The target is an OmpR/PhoB-type domain-containing protein from an Actinomycetota bacterium.

Target sequence: MSSTAPAPSPSLSALSEADLAVLRVLVERSGKITSRDDLNKLAGLSGSQRRCEAVLVNLRKVFGEGAIVTIRRRGWMLDNSVAAVAIALINSL

Starting nanobody, numbered sequentially along the chain: EVQLVESGGGLVQPGGSLRLSCAASGRTSSIDVMGWFRQAPGQEREFVALIFLRDGRTDYSDSAKGRFTISRDNAKNTVYLQMNSLKPEDTGVYFCAAWDLGFNGARYWGQGTQVTVSS

Structure prediction before any mutation:
């Protein structure tokens, strides 16, 4: 390791500000289903319904296809195993 | 492709100790995180411990802190969970997990090893 603070892992460097905002909301609400409206509001994604879904696609690419569970007609939730990894990664920022 | 094989589970009395092992094989050089999860009957799989393979940082659940230690033997591509002061509530199937984090991220699970803490 070549620096006083390790560079962000490749997965974190691939996440935009919007991606991280959504991830933080899903982590904080771990074990709970978060609706589209709540996710957009809490992550600050006002103005575009489709932006939330694009973020969720990118999060699945980083953490794996099973990382974000879609609950039809209710919203989304982090898989519990991914939540633990995500919390540890966020805390290292 | 990565394969994970757990071992070291068994029956132990309260207060006893066990050491679980998870041997990784296949394309292991891309694995960023390994960890242990457990599942009791009728419950969801819960986090126990994880280790970041690049810098050695660890994290533990509240129930594991102070009693369990995760470690890695780099030469053997093996991760261990030393479990001390075992309690009946630690009973469950313990799963090893590994993550390749990145643009094509992947998560791998082992088959699980049974740990039973009972008088």
């Amino acid at each position: 390791m070549s620096s006083t603070a390790p560079a962000p892992s490749p997965s974190l460097s691939a996440l935009s500000e919007a991606d991280l905002a959504v991830l933080r909301v899903l982590v904080e609400r771990s074990g709970k289903i978060t609706s589209r409206d709540d996710l957009n509001k809490l992550a600050g994604l006002s103005g575009s319904q489709r932006r939330c879904e694009a973020v969720l696609v990118n999060l699945r690419k980083v953490f794996g296809e099973g990382a974000i569970v879609t609950i039809r007609r209710r919203g989304w939730m982090l898989d519990n195993s991914v939540a633990a990894v995500a919390i540890a990664l966020i805390n290292s920022l | 492709e990565v394969q994970l094989v757990e071992s070291g589970g068994g029956l132990v009395q309260p207060g006893g100790s066990l050491r679980l092992s998870c041997a990784a094989s296949g394309r292991t050089s891309s694995i960023d995180v390994m960890g242990w999860f457990r599942q009791a009957p009728g419950q969801e799989r819960e986090f126990v411990a994880l280790i970041f393979l690049r810098d050695g940082r660890t994290d533990y659940s509240d129930s594991a802190k102070g009693r369990f230690t995760i470690s890695r033997d780099n030469a053997k591509n093996t991760v261990y969970l030393q479990m001390n002061s075992l309690k009946p509530e630690d009973t469950g199937v313990y799963f090893c997990a590994a993550w390749d984090l990145g643009f094509n991220g992947a998560r791998y699970w082992g088959q699980g090893t049974q740990v039973t803490v009972s008088s």

All structures and outcomes here are computed predictions, and none comes from a laboratory measurement.

## Design 1: L101V and G105I

Problem: In the binder's CDR3 loop, L101 rests against target F63, and G105 shares a backbone hydrogen bond with target K61. How would you describe the impact of L101V with G105I on binding?

Solution: Negative, the prediction says, so the starting nanobody remains the parent sequence, the one on which further substitutions are made. No reliable binding pose emerges to show which change is responsible.

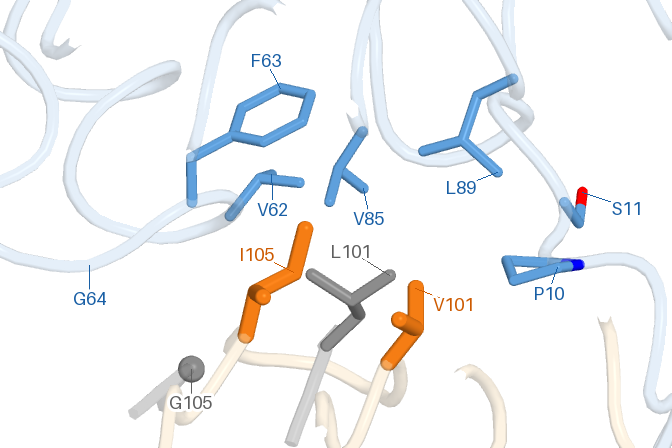
L101V and G105I near target V62, F63 and G64, with old side chains gray, new ones orange and target residues blue. These views use one predicted model apiece and draw its polar contacts as dashes; the text goes by what most predictions agree on, which may be fewer bonds.

## Design 2: W99F and L101G

Problem: Binder W99, also in CDR3, lies against target S81 and V85, while L101 meets target F63. Would W99F with L101G make the binder better?

Solution: Probably not; it looks far worse and is set aside. Its placement is uncertain. Both side chains shrink, so lost hydrophobic contact is one possible cause.

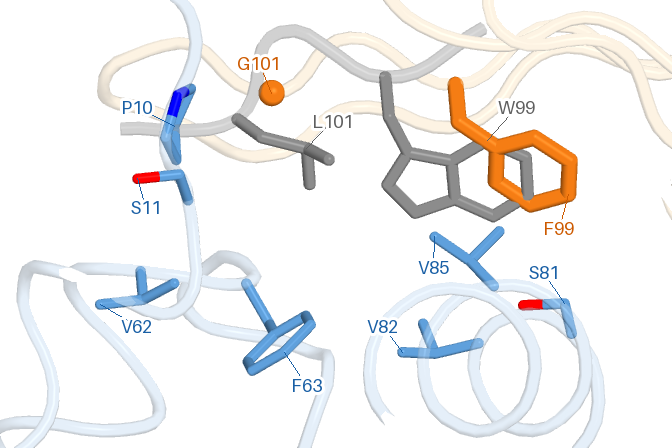
W99F and L101G with target F63, S81 and V85.

## Design 3: W99A and G105I

Problem: Binder W99 covers target S81 and V85, and G105 bonds to the backbone of target K61. What happens to binding if we go with W99A and G105I?

Solution: Predicted binding gets much weaker, and the parent sequence stays. There is no dependable pose, but removing the aromatic ring may leave a gap, and isoleucine may not tolerate glycine's backbone shape.

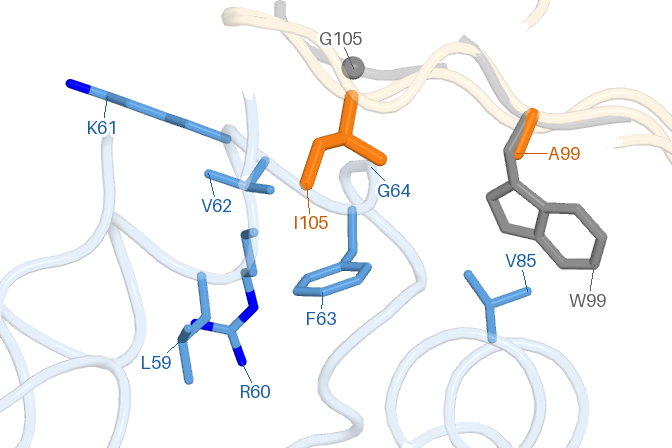
W99A and G105I laid onto the earlier pose, near target K61, F63 and V85.

## Design 4: L50M and R54K

Problem: In the binder's CDR2, L50 touches target V85 and R54 touches target P10. Do L50M and R54K affect how the binder binds?

Solution: They seem to: modelled binding weakens, and neither is kept. Both substitutions are conservative, and without a trustworthy pose the loss goes unexplained.

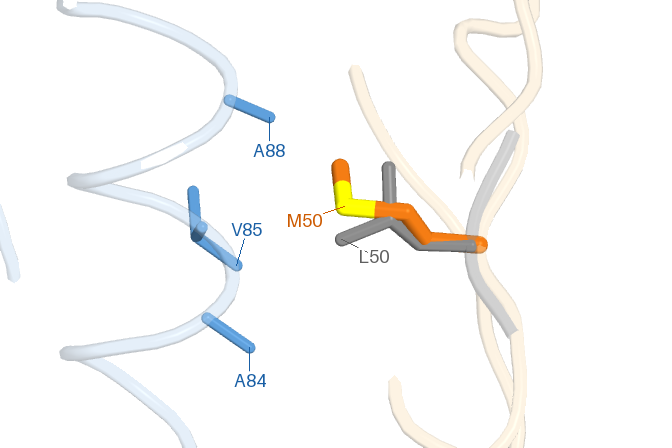
L50M laid onto the earlier pose, beside target A84, V85 and A88.

## Design 5: W99F and A106K

Problem: Binder W99 contacts target S81 and V85, whereas A106 in CDR3 has no consistent partner. Is it true that W99F with A106K would leave binding unaffected?

Solution: No, binding is predicted to rise, and this becomes the parent sequence. F99 keeps both contacts, and K106 grazes target G64. Binder R45 gains a backbone hydrogen bond to target N80, while binder R107 bonds to the backbone of target E65 and rests against target V82. The smaller ring may let the loop settle differently, though neither substitution can be credited alone.

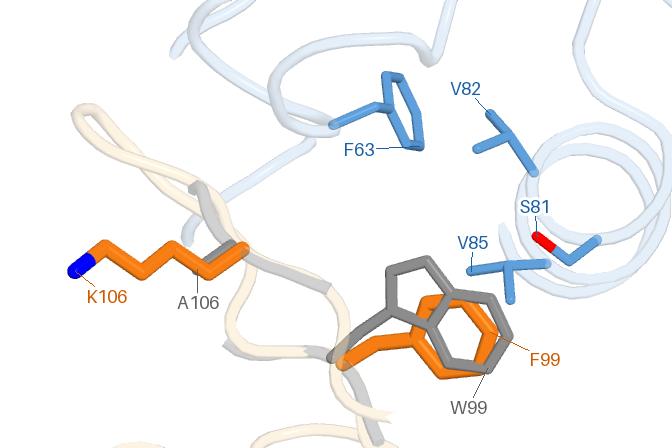
W99F and A106K with target F63, S81, V82 and V85.

## Design 6: L101I and F103N

Problem: Binder L101 sits against target F63, and nearby F103 only brushes target K61. How would you describe the impact of L101I with F103N?

Solution: Positive, according to the prediction, and both carry forward. I101 keeps target F63 and adds S11, while N103 lightly touches target A14 and K61. Isoleucine may fit better, or a polar residue may suit a position where a ring has little to cover.

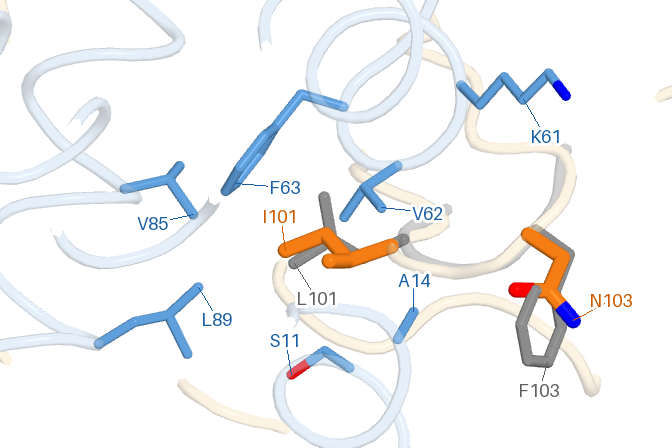
L101I and F103N with target S11, A14, K61 and F63.

## Design 7: F99Y and G102V

Problem: Binder F99 lies on target S81 and V85, and G102 forms a backbone hydrogen bond with target V62. Would F99Y with G102V make the binder better?

Solution: Probably not; it looks much worse, so the parent sequence stands. Y99 keeps target V85 and bonds to the backbone of S81. V102 meets target P10, but the V62 bond disappears, as does the bond from binder R107 to target E65. Valine may disrupt the close approach of the backbones, although tyrosine could also contribute.

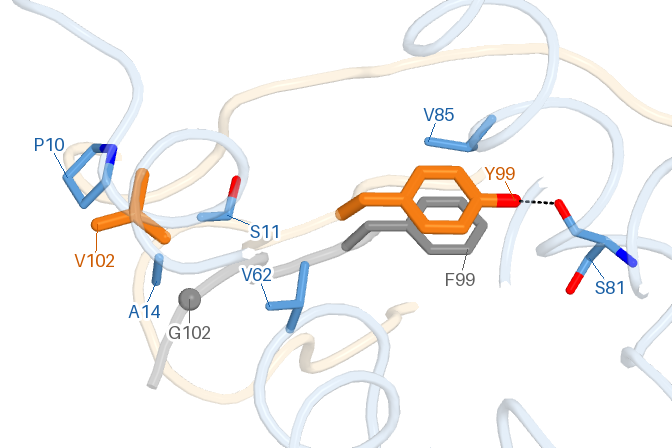
F99Y and G102V with target P10, V62, S81 and V85.

## Design 8: D100R

Problem: D100 in the binder's CDR3 makes only glancing contact with target V62. What happens if we reverse its charge with D100R?

Solution: Predicted binding improves, and R100 joins the parent sequence. It too only grazes V62, but binder I101 gains contact with target P10. With no new salt bridge, the benefit may be indirect, through loop shape or overall charge.

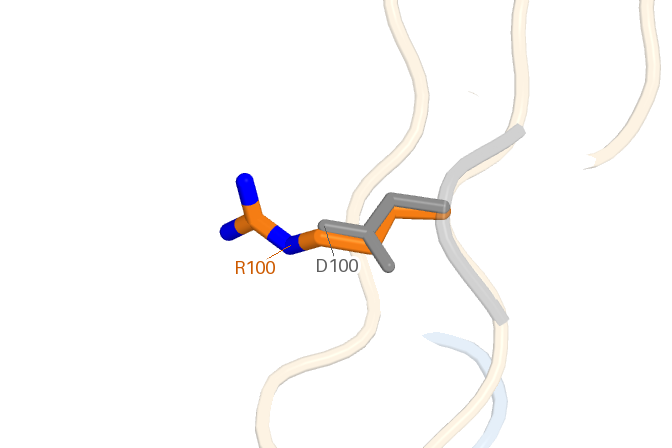
D100R, with no target residue close enough to be drawn.

## Design 9: D55T and G105T

Problem: Binder D55 in CDR2 hydrogen-bonds to target S9, and G105 pairs with the backbone of target K61. Do D55T and G105T affect binding?

Solution: They seem to: computed binding weakens sharply, and both are dropped. No reliable pose is found. Either hydrogen bond could be at risk, since threonine is shorter than aspartate and less flexible than glycine.

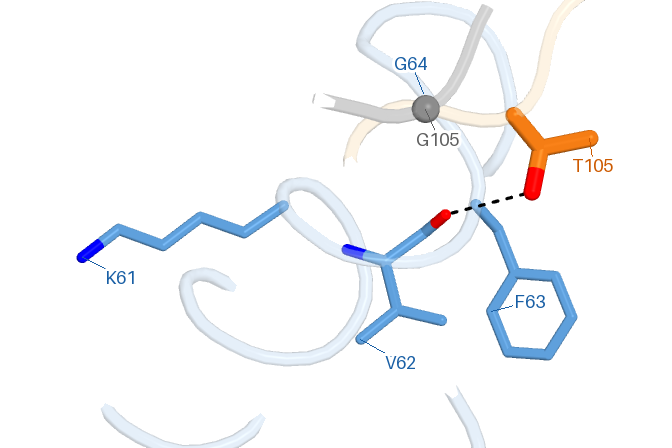
G105T with target K61, V62, F63 and G64.

## Design 10: K106Q

Problem: Binder K106 skims target F63 and G64. Is it true that K106Q would leave binding unaffected?

Solution: Yes, essentially unaffected in the prediction, and the parent sequence keeps lysine. Glutamine makes the same light contacts, while binder R107 loses its bond to target E65. Neither that bond nor the charge at 106 appears essential.

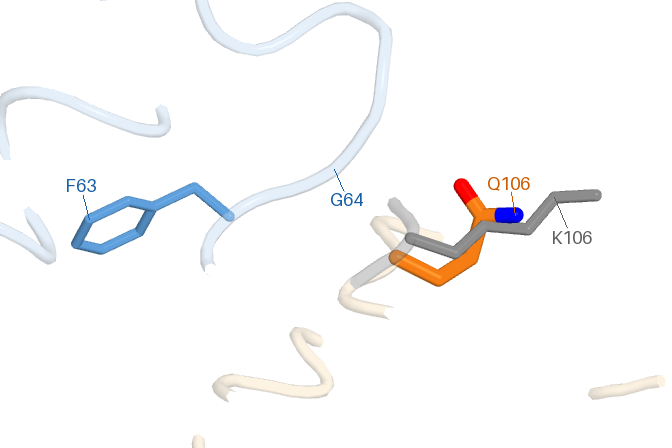
K106Q beside target F63 and G64.

## Design 11: G105L

Problem: Binder G105 has no side chain and bonds through its backbone to target K61. How would you describe the impact of G105L alone?

Solution: It is predicted to be strongly negative, so glycine stays. Leucine reaches target A67 and V82, but the bonds to target K61 and, from binder R107, to target E65 are lost. A bulky side chain probably prevents the backbone pairing, which also fits the losses in designs carrying G105I or G105T.

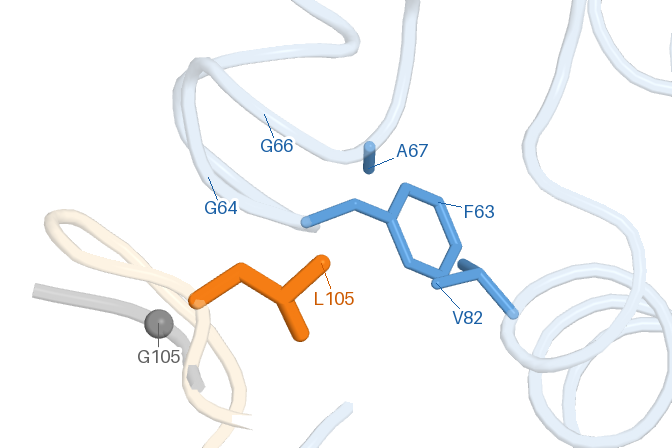
G105L with the old binder laid onto the new pose, near target G64, A67 and V82.

## Design 12: D59P and I101Y

Problem: Binder D59 in CDR2 touches target A88, and I101 lies against target P10 and F63. Would D59P with I101Y make the binder better?

Solution: Probably not; it looks worse and is not kept. P59 scarcely reaches A88, and Y101 contacts target P10, S11, V85 and L89 but leaves F63. Tyrosine may be too large to sit against F63, or proline may distort the binder's backbone.

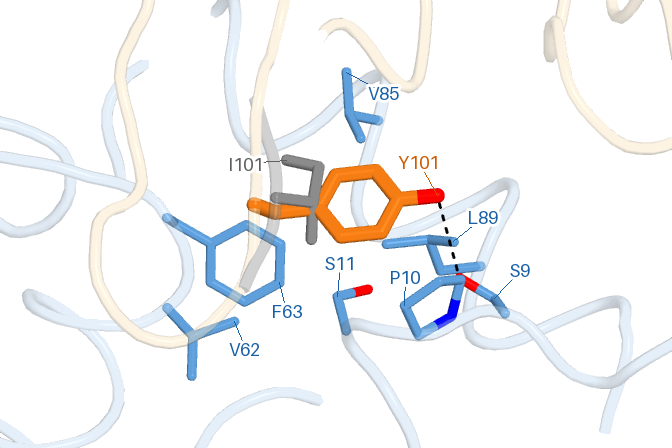
I101Y among target P10, S11, F63, V85 and L89.

## Design 13: L50M

Problem: Binder L50 now rests on A84 and V85 in a target helix. What happens if we go with L50M alone?

Solution: Nothing really; predicted binding is roughly unchanged, and leucine stays. Methionine keeps both contacts and adds target A88, so this patch seems to accept either hydrophobic side chain. That casts suspicion on R54K in design 4, although the parent sequence differs.

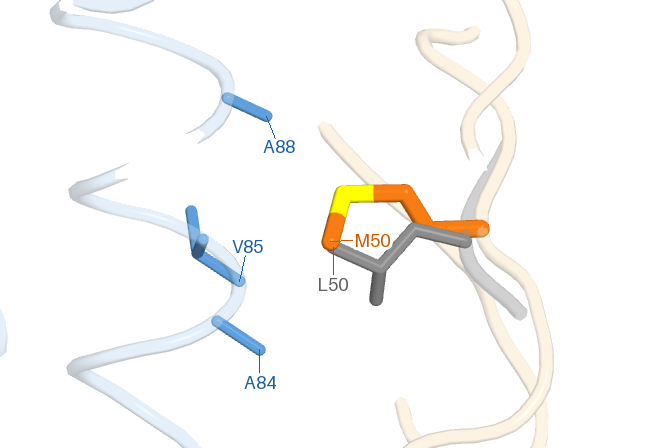
L50M against target A84, V85 and A88.

## Design 14: D55Y and R57I

Problem: In the binder's CDR2, D55 and R57 hydrogen-bond to target S9 and S92, respectively. Do D55Y and R57I affect binding?

Solution: They seem to: modelled binding weakens, and the parent sequence is retained. Y55 leans on target P8, I57 finds no lasting partner, and both bonds vanish. Binder I101 gains target S11, but binder D32, F52 and I101 all lose target P10. This suggests that the target's N-terminal loop is held less well.

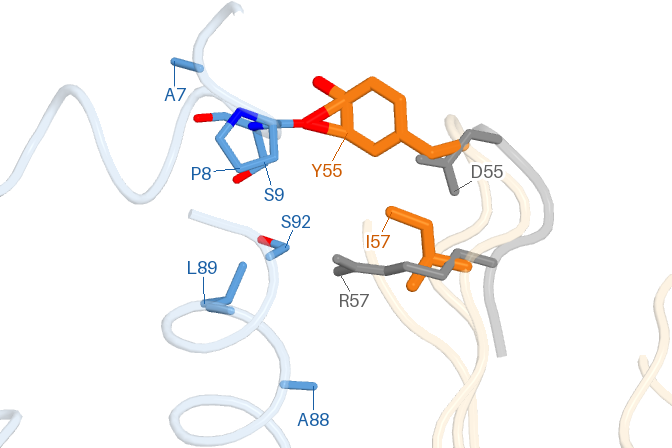
D55Y and R57I with target P8, S9 and S92.

## Design 15: K106T

Problem: Binder K106 sits at the edge of contact with target F63 and G64. Is it true that K106T would leave binding unaffected?

Solution: Yes, little change is predicted, and lysine remains. Threonine brushes the same residues, and the bond from binder R107 to target E65 again goes without evident cost. Such light contact probably explains why the position is tolerant.

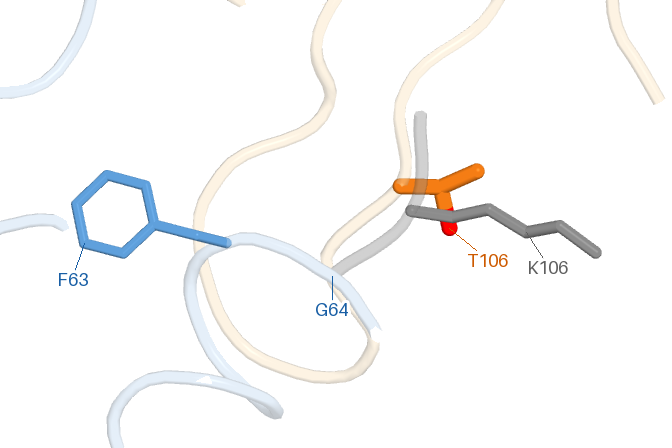
K106T beside target F63 and G64.

## Design 16: N103K

Problem: Binder N103 just reaches target K61. Does N103K affect how the binder binds?

Solution: It doesn't appear to in the prediction, so asparagine stays. Lysine also only grazes K61, perhaps leaving the like charges room to avoid each other. Binder R57 loses its bond to target S92, which suggests that this bond is dispensable.

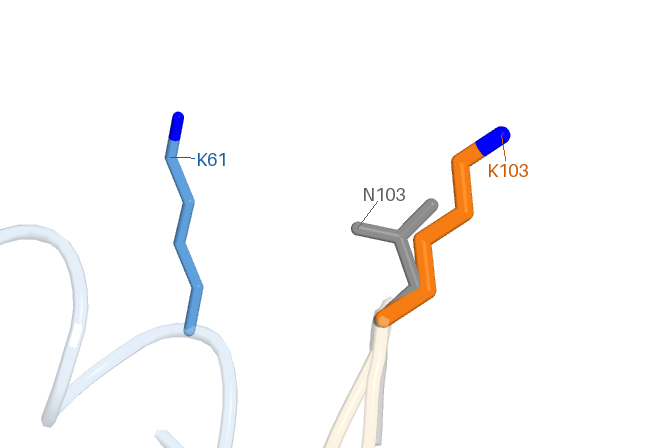
N103K beside target K61.

## What this target wants from a binder

The best design overall is design 8, which carries W99F, D100R, L101I, F103N and A106K and is predicted to bind far better than the starting nanobody.

Final sequence: EVQLVESGGGLVQPGGSLRLSCAASGRTSSIDVMGWFRQAPGQEREFVALIFLRDGRTDYSDSAKGRFTISRDNAKNTVYLQMNSLKPEDTGVYFCAAFRIGNNGKRYWGQGTQVTVSS

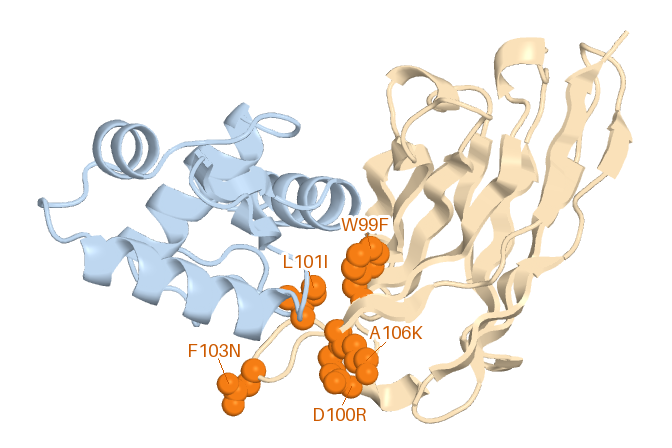
The whole final complex, with the target pale blue, the binder pale orange and side chains that differ from the start as orange spheres.

The predictions favor hydrophobic cover for the target's helical face at S81, A84, V85, A88 and L89, supplied by binder F37, F47 and W109 from the framework, L50 and F52 from CDR2, and F99 from CDR3. They also favor a medium-sized aliphatic residue at binder position 101, where isoleucine spans target P10 and F63. F99 and I101 each arrive with a second substitution, so their individual benefits are uncertain. Only arginine at 100 is shown to help alone, apparently indirectly.

The favored polar contacts include backbone bonds from binder G102 and G105 to target V62 and K61. Binder R107 forms a salt bridge with target D79 and a hydrogen bond to S81, while binder D55 holds target S9. Binder positions 103 and 106 accept the polar alternatives tried, and 50 accepts methionine.

The predictions argue most clearly against replacing binder G105. Paired substitutions also caution against replacing G102 or D55, stripping the ring from 99, or making 101 smaller or much larger. On this target, added side-chain contact does not appear to repay the loss of the glycines' backbone bonds.